Nanobody variants against an N-acetyltransferase domain-containing protein

Target, N-acetyltransferase domain-containing protein: MLRAATDDDVDIIRRLRNQRANRDVSINSHEITADEHAGWWAKTSVDPTRRVLIYERGGTTAGVVNFFDLEGPTGAWGFFLDADGLAERGETLPAWIEVMREATAYAFDELGLEGLTGEVLEHNTVVRQMNRRFRFVEGTPEVRYADGRELTVIPISLRKQDRRAQGKKS

Starting nanobody, numbered sequentially along the chain: QVQLQESGGGLVQAGGSLRLSCAASGNTKNLKIFGWYRQAPGKEREFVAGINDEYTYVADSVKGRFTISRDNAKNTVYLQMNSLKPEDTAVYYCAANKVRSVRAYWGQGTQVTVSS

Predicted complex (target, then binder):
């Protein structure tokens, strides 16, 4: 279930983002300090082109979904999960499928977007496979430099009309 | 529907000041988040300042020179721009959103030109 993030969520957002599994697949891989995170929240909470949602599972926080660049009919997104907690409970895959379904539905049905874009690290092959299952299309790889590392980033996109091929059933 | 109208742009000499206004009209119930963006020729759009009921934010590039404020009675947001520099030259856009709304509403923009 997705709900809007509030000031009460600021600490848990940082804690989940700083889990090793999440840092290892992020463009910015350093540990986010409390001061950096407070600055991010202060900016994000007043930016009309951004949305931060909390993904809840069984009544507890299990992830964070970010939408950004909400300037026109196309917007960008990304998310991270409570990787440690979900892995401990054996729920990583079902939670991942659920957040992909709910976040894309939110993007197209609640936000009214016509297109959804994102990025994934080239080496993150499991995420790239899941993106293909949800019919995201990969674009041309791009080289980025972040946190003292050279990274290859793959842009992804999904048009609203193309999502129906994923879930159509007779 | 919500419509946003910017005003107060123009030509000003470096070191001068301008005050931009953004008036919201139409179905303005629950508009809670307002922001100012700018775009210079050949550059990407930049978030300059934002305001909601609890917080304000001003980008590092204009911190100490620009101030955002809001008049809730007039559904108007202001950007006070002081100590203007030629690099502040851009089209300035107002954007607004409701806390639980889907997409931002945008104004048409107002040109600010700072001569040296």
């Amino acid at each position: 279930m997705l709900r809007a993030a509030t000031d009460d969520d600021v600490d848990i957002i940082r804690r989940l983002r700083n889990q090793r599994a999440n840092r290892d697949v992020s463009i910015n891989s350093h540990e986010i300090t409390a001061d950096e995170h407070a600055g991010w929240w202060a900016k994000t909470s007043v930016d009309p082109t951004r949305r931060v949602l909390i993904y809840e599972r069984g009544g507890t926080t299990a992830g964070v979904v970010n939408f950004f660049d909400l300037e026109g009919p196309t917007g960008a997104w990304g998310f991270f999960l409570d990787a440690d907690g979900l892995a401990e409970r054996g729920e990583t895959l079902p939670a991942w499928i659920e957040v992909m379904r709910e976040a894309t539905a939110y993007a197209f049905d609640e936000l009214g977007l016509e297109g959804l874009t994102g990025e994934v690290l080239e080496h993150n092959t499991v995420v790239r496979q899941m993106n293909r299952r949800f019919r995201f299309v990969e674009g041309t790889p791009e080289v980025r430099y972040a946190d003292g590392r050279e990274l290859t980033v793959i842009p992804i996109s999904l048009r609203k009309q193309d999502r129906r091929a994923q879930g159509k059933k007779s | 529907q919500v419509q946003l109208q910017e005003s107060g742009g123009g030509l000003v000499q470096a070191g001068g000041s301008l005050r931009l206004s953004c008036a919201a009209s139409g179905n303005t119930k629950n508009l809670k988040i307002f922001g100012w963006y700018r775009q210079a020729p050949g550059k990407e759009r930049e978030f300059v300042a934002g305001i909601n009921d609890e917080y304000t934010y001003v980008a590092d590039s204009v911190k100490g020179r620009f101030t955002i404020s809001r008049d809730n009675a007039k559904n108007t947001v202001y950007l006070q721009m002081n100590s203007l520099k030629p690099e502040d030259t851009a089209v300035y856009y107002c954007a607004a959103n409701k806390v639980r709304s889907v997409r931002a509403y945008w104004g048409q923009g107002t040109q600010v030109t700072v001569s040296s």

Structures and outcomes are all computed, so each statement about binding is a prediction from a modeled interface, not a measurement.

Variant 1. F34Y ranks about the same as the starting design. Neither sequence can be placed reliably on the target, so there are no contacts by which to judge the hydroxyl added to this CDR1 ring. The starting design remains the best design so far.

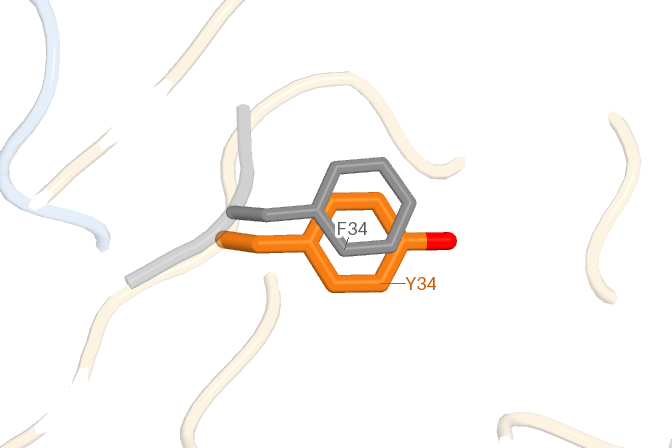
F34Y, with the old side chain in gray and the new one in orange; target residues are blue in the close-ups, but none is near enough to appear here. In every panel, a dashed line is a polar contact in that particular model; the text goes by what most predictions agree on, which may be fewer bonds.

Variant 2. Y55K/A95V ranks better, and the nanobody now adopts a credible pose. In CDR2, Lys55 forms a salt bridge with target Asp7, hydrogen bonds to target Ser45 and rests against target Val46, all helical residues. Lysine suits such a spot, with a charged tip for the polar partners and a hydrocarbon stem for the valine. In CDR3, Val95 lies against Pro48 in a target loop. The contribution of each mutation is unresolved, and both are carried forward.

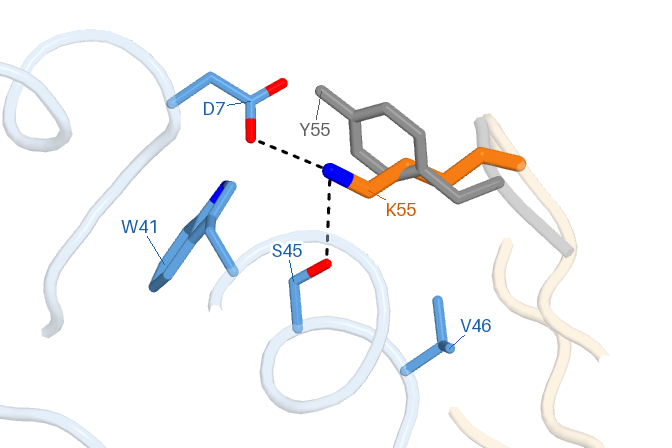
Y55K with target Asp7, Trp41, Ser45 and Val46.

Variant 3. I51W/A96Y is computed to be unfavorable. Binder position 51 in CDR2 only grazes target Val46, and position 96 in CDR3 only grazes target Pro48, both before and after mutation. The large rings gain no packing, while binder Tyr57 loses its contact with target Ala42. The added bulk may disturb neighboring residues, and the pair is dropped.

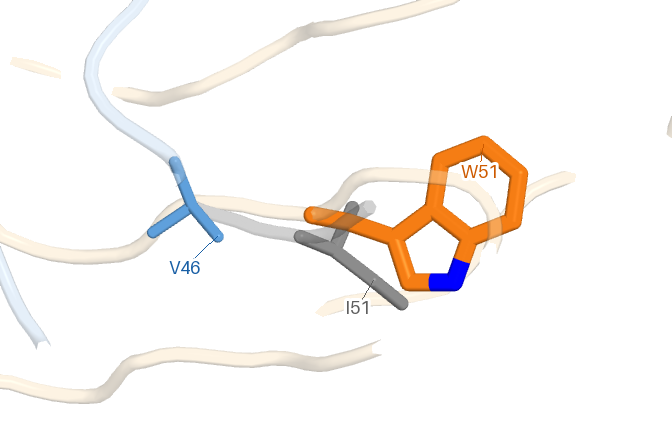
I51W with target Val46.

Variant 4. I51L/Y57L ranks worse and leaves no dependable pose. In the best design so far, Tyr57 in CDR2 lies across Ala42, Lys43 and Val46 of a target helix, whereas binder Ile51 is marginal to the interface. Leucine may be unable to cover the surface that the flat ring does, although the mutation at 51 could also contribute. Neither is kept.

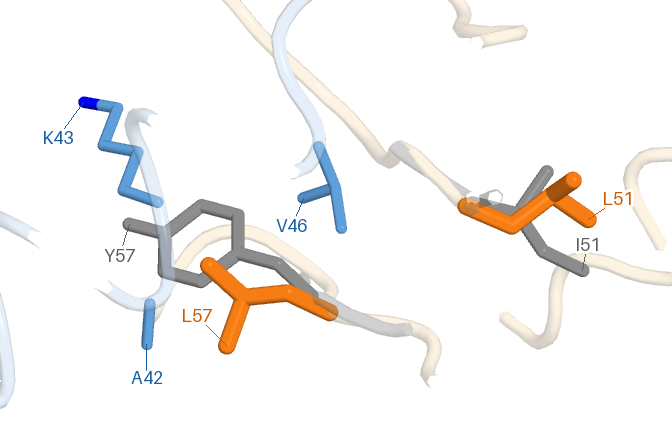
Y57L and I51L with target Ala42, Lys43 and Val46.

Variant 5. I33G/A104T ranks better. In CDR3, Ala104 makes only glancing contact with target Pro48, Thr49 and Leu70. Thr104 hydrogen bonds to the backbone of Pro48 and Leu70 and packs against Thr49 and Leu70, using a hydroxyl and a methyl group that suit these loops. In CDR1, Gly33 gives up the packing of Ile33 on target Val46 and Pro48, retaining just a light touch on the proline. Binder Val102 also gains contact with target Leu111. The glycine may let the surfaces settle together, but its effect is not isolated. Both mutations join the best design so far.

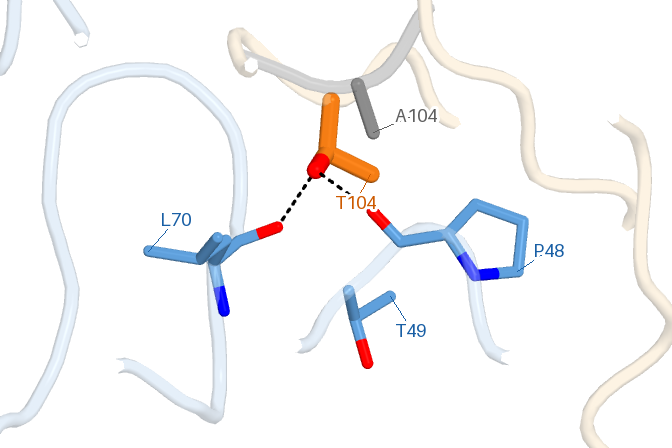
A104T with target Pro48, Thr49 and Leu70.

Variant 6. N52I is computed to be unfavorable. Asn52 in CDR2 brushes target Ser45 and Val46, and isoleucine makes firmer contact with the valine. Elsewhere, binder Arg45 loses a salt bridge to target Asp69, and binder Thr104 no longer packs against target Thr49. The branched side chain may shift the pose enough to outweigh its local gain, and Asn52 stays.

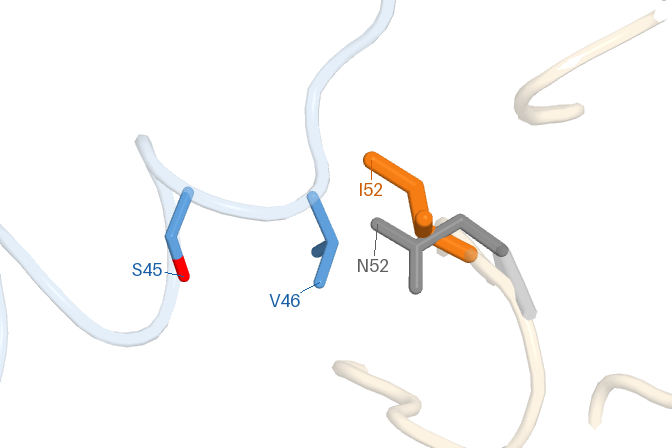
N52I with target Ser45 and Val46.

Variant 7. T104D alone ranks far worse. The model no longer settles on a pose, so the threonine's hydrogen bonds and packing have no identifiable replacement. Aspartate lacks both the methyl group and the hydroxyl donor, and it probably puts a negative charge close to backbone carbonyls of the target loops. Thr104 is retained.

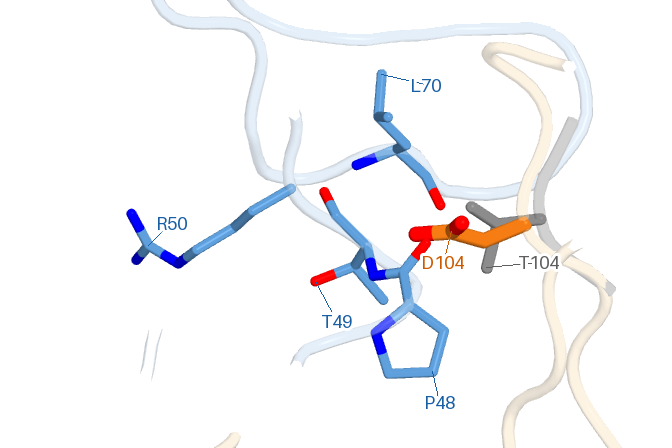
T104D, laid onto the earlier design's pose, with target Pro48, Thr49, Arg50 and Leu70.

Variant 8. F34W is computed to be favorable and is carried forward. The contacts do not explain the gain: both rings only skim target Val46 and Pro48, and the salt bridge from binder Arg45 to target Asp69 disappears. The larger ring might support the nanobody's own binding face. Since variant 6 loses the same salt bridge, that interaction is unlikely to decide the ranking by itself.

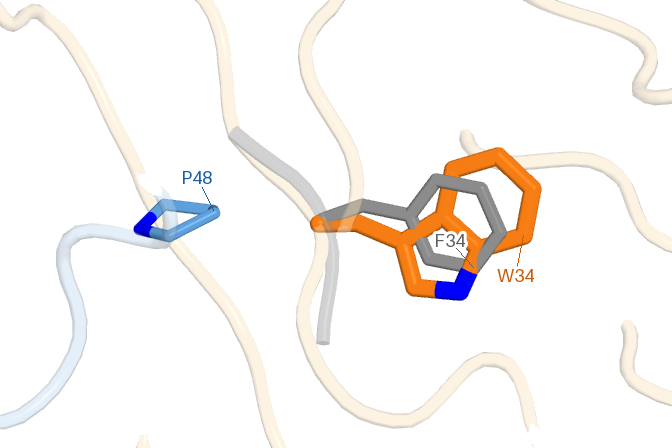
F34W with target Pro48.

Variant 9. With Y57V/N97Q, the design ranks far worse and has no reliable placement on the target. Valine removes the ring that covers target Ala42, Lys43 and Val46. Glutamine lengthens Asn97 in CDR3, which lies against target Pro48 and hydrogen bonds to its backbone. Either could be responsible, although this variant and variant 4 both replace Tyr57 and both lose the pose, suggesting that the ring matters. The pair is discarded.

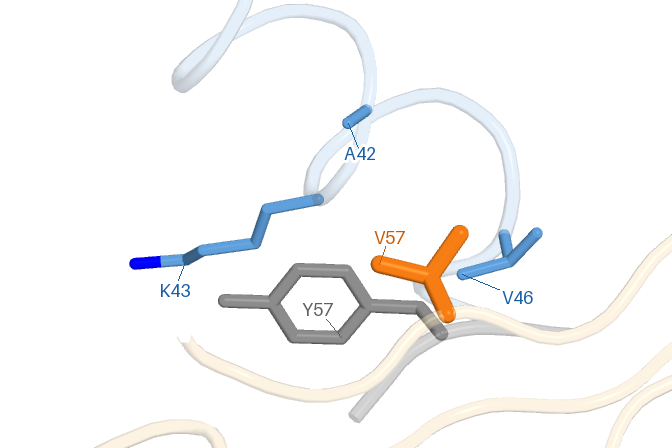
Y57V with target Ala42, Lys43 and Val46.

Variant 10. G33V/N52L ranks worse. Val33 restores packing against target Val46 and Pro48, while Leu52, like the asparagine, hardly reaches target Ser45 and Val46. Binder Asn97 gains packing on target Arg51, and binder Val102 gains a backbone hydrogen bond with it. However, binder Phe47 comes off target Pro48, and salt bridges are lost from binder Arg45 to target Glu71 and from binder Arg100 to target Glu110. These scattered changes suggest a shifted pose, perhaps from refilling the space at position 33. Gly33 and Asn52 remain.

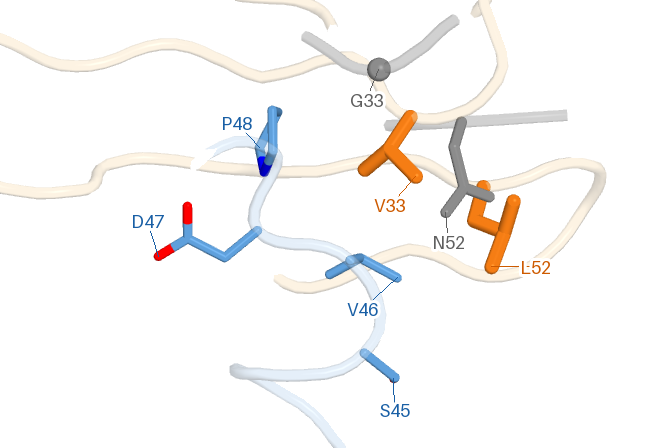
G33V and N52L with target Ser45, Val46, Asp47 and Pro48.

Variant 11. N97L/V102N ranks better. Leu97 gives up the hydrogen bond to the backbone of target Pro48 but keeps the packing, a reasonable role for a nonpolar side chain beside a proline ring. Also in CDR3, Val102 has only slight contact with target Leu111, Gly112 and Leu113, whereas Asn102 hydrogen bonds to Arg51 on a target strand and Tyr106 on a target helix. Its amide, able to donate and accept, fits these polar partners. Binder Arg103 gains hydrogen bonds to the backbone of target Glu110 and Leu111, and binder Val95 now packs against target Thr49. These gains apparently outweigh the loss of binder Arg100's salt bridge to target Glu110 and binder Thr104's hydrogen bond to target Leu70. The two mutations are adopted together.

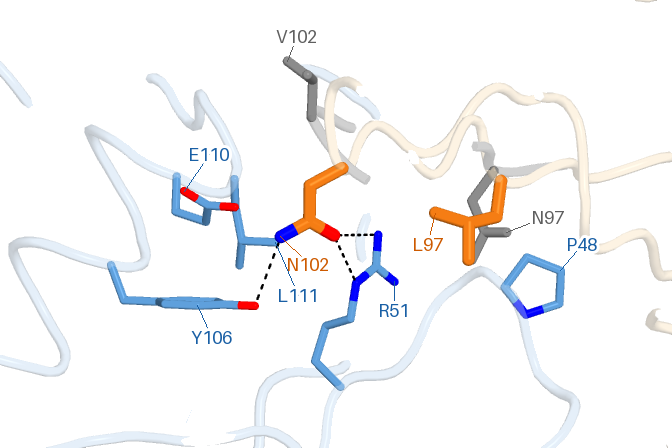
V102N and N97L, with the old binder laid onto the new pose, beside target Pro48, Arg51, Tyr106, Glu110 and Leu111.

Variant 12. W34L/T104F is computed to be strongly unfavorable, and no convincing pose remains. In the best design so far, Thr104 hydrogen bonds to target Arg51 and the backbone of target Pro48, and packs against target Thr49. Phenylalanine cannot make those side-chain hydrogen bonds and may be too large for the space. This agrees with the sensitivity seen in variant 7, but removing the Trp34 ring from the fringe of target Val46 and Pro48 could also hurt. Both mutations are dropped.

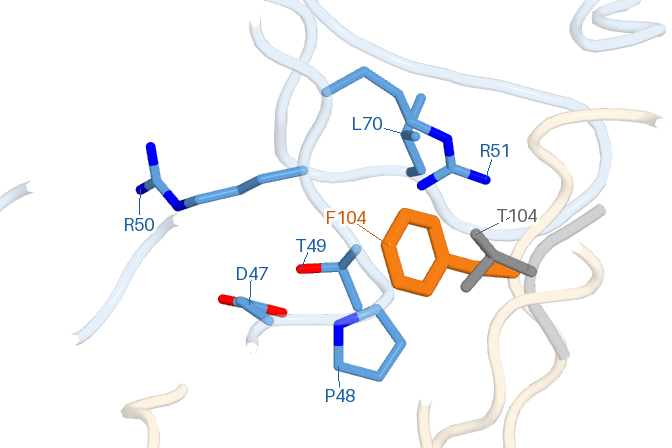
T104F, laid onto the earlier design's pose, with target Asp47, Pro48, Thr49, Arg50, Arg51 and Leu70.

Variant 13. N102L/R103K ranks worse. Leu102 packs against target Glu110 and Leu111 and has a backbone hydrogen bond with target Arg51, but the amide's links to Arg51 and target Tyr106 are gone. Lys103 only brushes target Arg51 and Leu111, losing the arginine's packing on Leu111 and its hydrogen bonds to the backbone of Glu110 and Leu111. New packing of binder Arg45 on target Glu71 and binder Leu97 on target Arg51 does not compensate. This patch seems to favor specific hydrogen bonds over added nonpolar contact, and Asn102 and Arg103 stay.

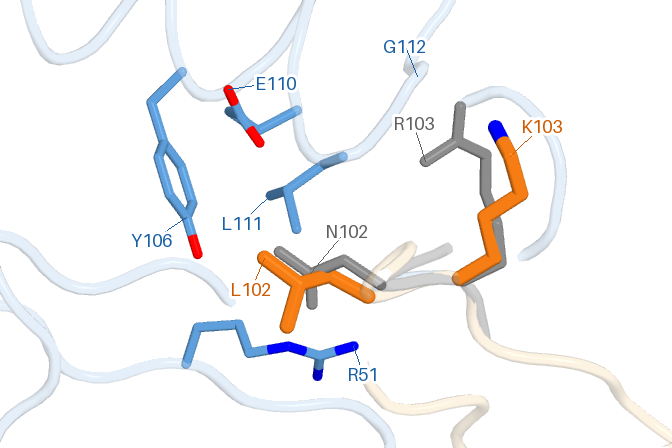
N102L and R103K with target Arg51, Tyr106, Glu110, Leu111 and Gly112.

Variant 14. N52R leaves the ranking essentially unchanged. Arginine turns the asparagine's light contact with target Val46 into packing, but binder Lys55 loses its hydrogen bond to target Ser45, and the effects may cancel. As with isoleucine, closer contact from position 52 comes with a loss elsewhere. The best design so far keeps Asn52.

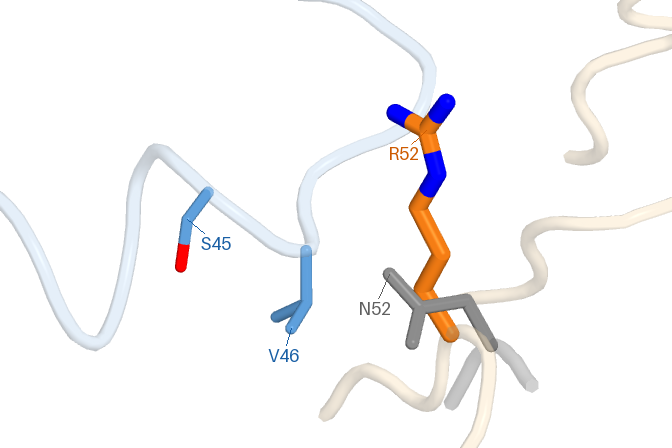
N52R with target Ser45 and Val46.

Variant 15. K55N/L97K is computed to be unfavorable. The shorter, neutral Asn55 loses the salt bridge to target Asp7 and the hydrogen bond to target Ser45, and scarcely reaches target Val46. Lys97 still lies against target Pro48 and adds contact with target Arg51, but this brings like charges together. Binder Arg103 also loses its hydrogen bonds to the backbone of target Glu110 and Leu111. Both the lost attraction and the new repulsion are plausible causes, and neither mutation is kept.

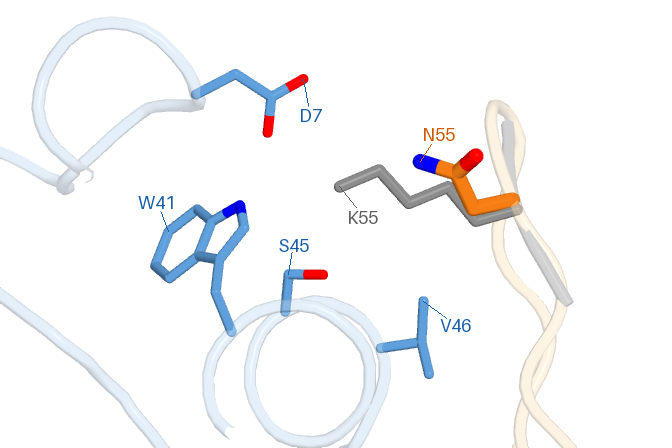
K55N with target Asp7, Trp41, Ser45 and Val46.

The best design overall is variant 11, which carries I33G/F34W/Y55K/A95V/N97L/V102N/A104T. It ranks far better than the start and has a confidently predicted interface.

Final sequence: QVQLQESGGGLVQAGGSLRLSCAASGNTKNLKGWGWYRQAPGKEREFVAGINDEKTYVADSVKGRFTISRDNAKNTVYLQMNSLKPEDTAVYYCVALKVRSNRTYWGQGTQVTVSS

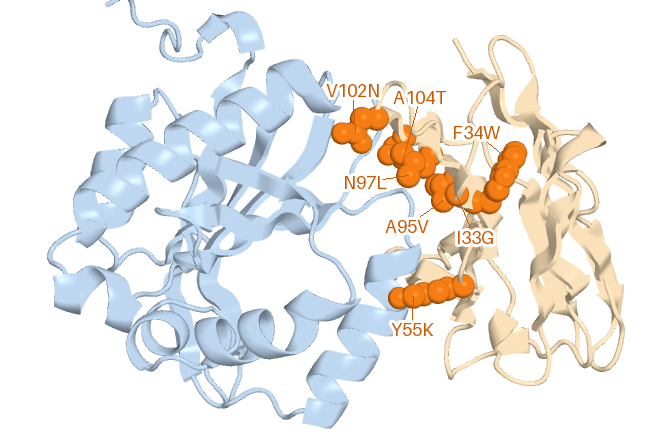
The final complex, with the target in pale blue, the binder in pale orange and the side chains that differ from the start as orange spheres.

The predictions favor a binder that covers the target's stretch from Lys43 to Thr49 with aromatic and aliphatic side chains. Binder Tyr57 lies on target Lys43 and Val46, Val95 and Leu97 meet target Pro48, and framework Phe47 spans Lys43, Val46, Asp47 and Pro48. Other framework residues, never varied here, extend the interface: Tyr37 hydrogen bonds to target Asp47 and Thr49, Arg45 pairs with target Glu71, and Trp106 packs against target Thr49 and Glu71 while hydrogen bonding to the backbone of Leu70.

Around this center, the predictions favor well-matched polar groups. These are a long, positive side chain at binder position 55 for target Asp7, an amide at 102 for target Arg51 and Tyr106, and arginine at 103 for the backbone of target Glu110 and Leu111. Position 104 prefers the small, hydroxyl-bearing threonine, and aspartate there is the clearest single mutation to avoid. Tryptophan is favored at 34, although its direct contacts are slight, and isoleucine is disfavored at 52. Evidence from paired mutations also argues for keeping 33 small and 57 aromatic, and against large rings at 51, 96 or 104 and a positive charge at 97 beside target Arg51.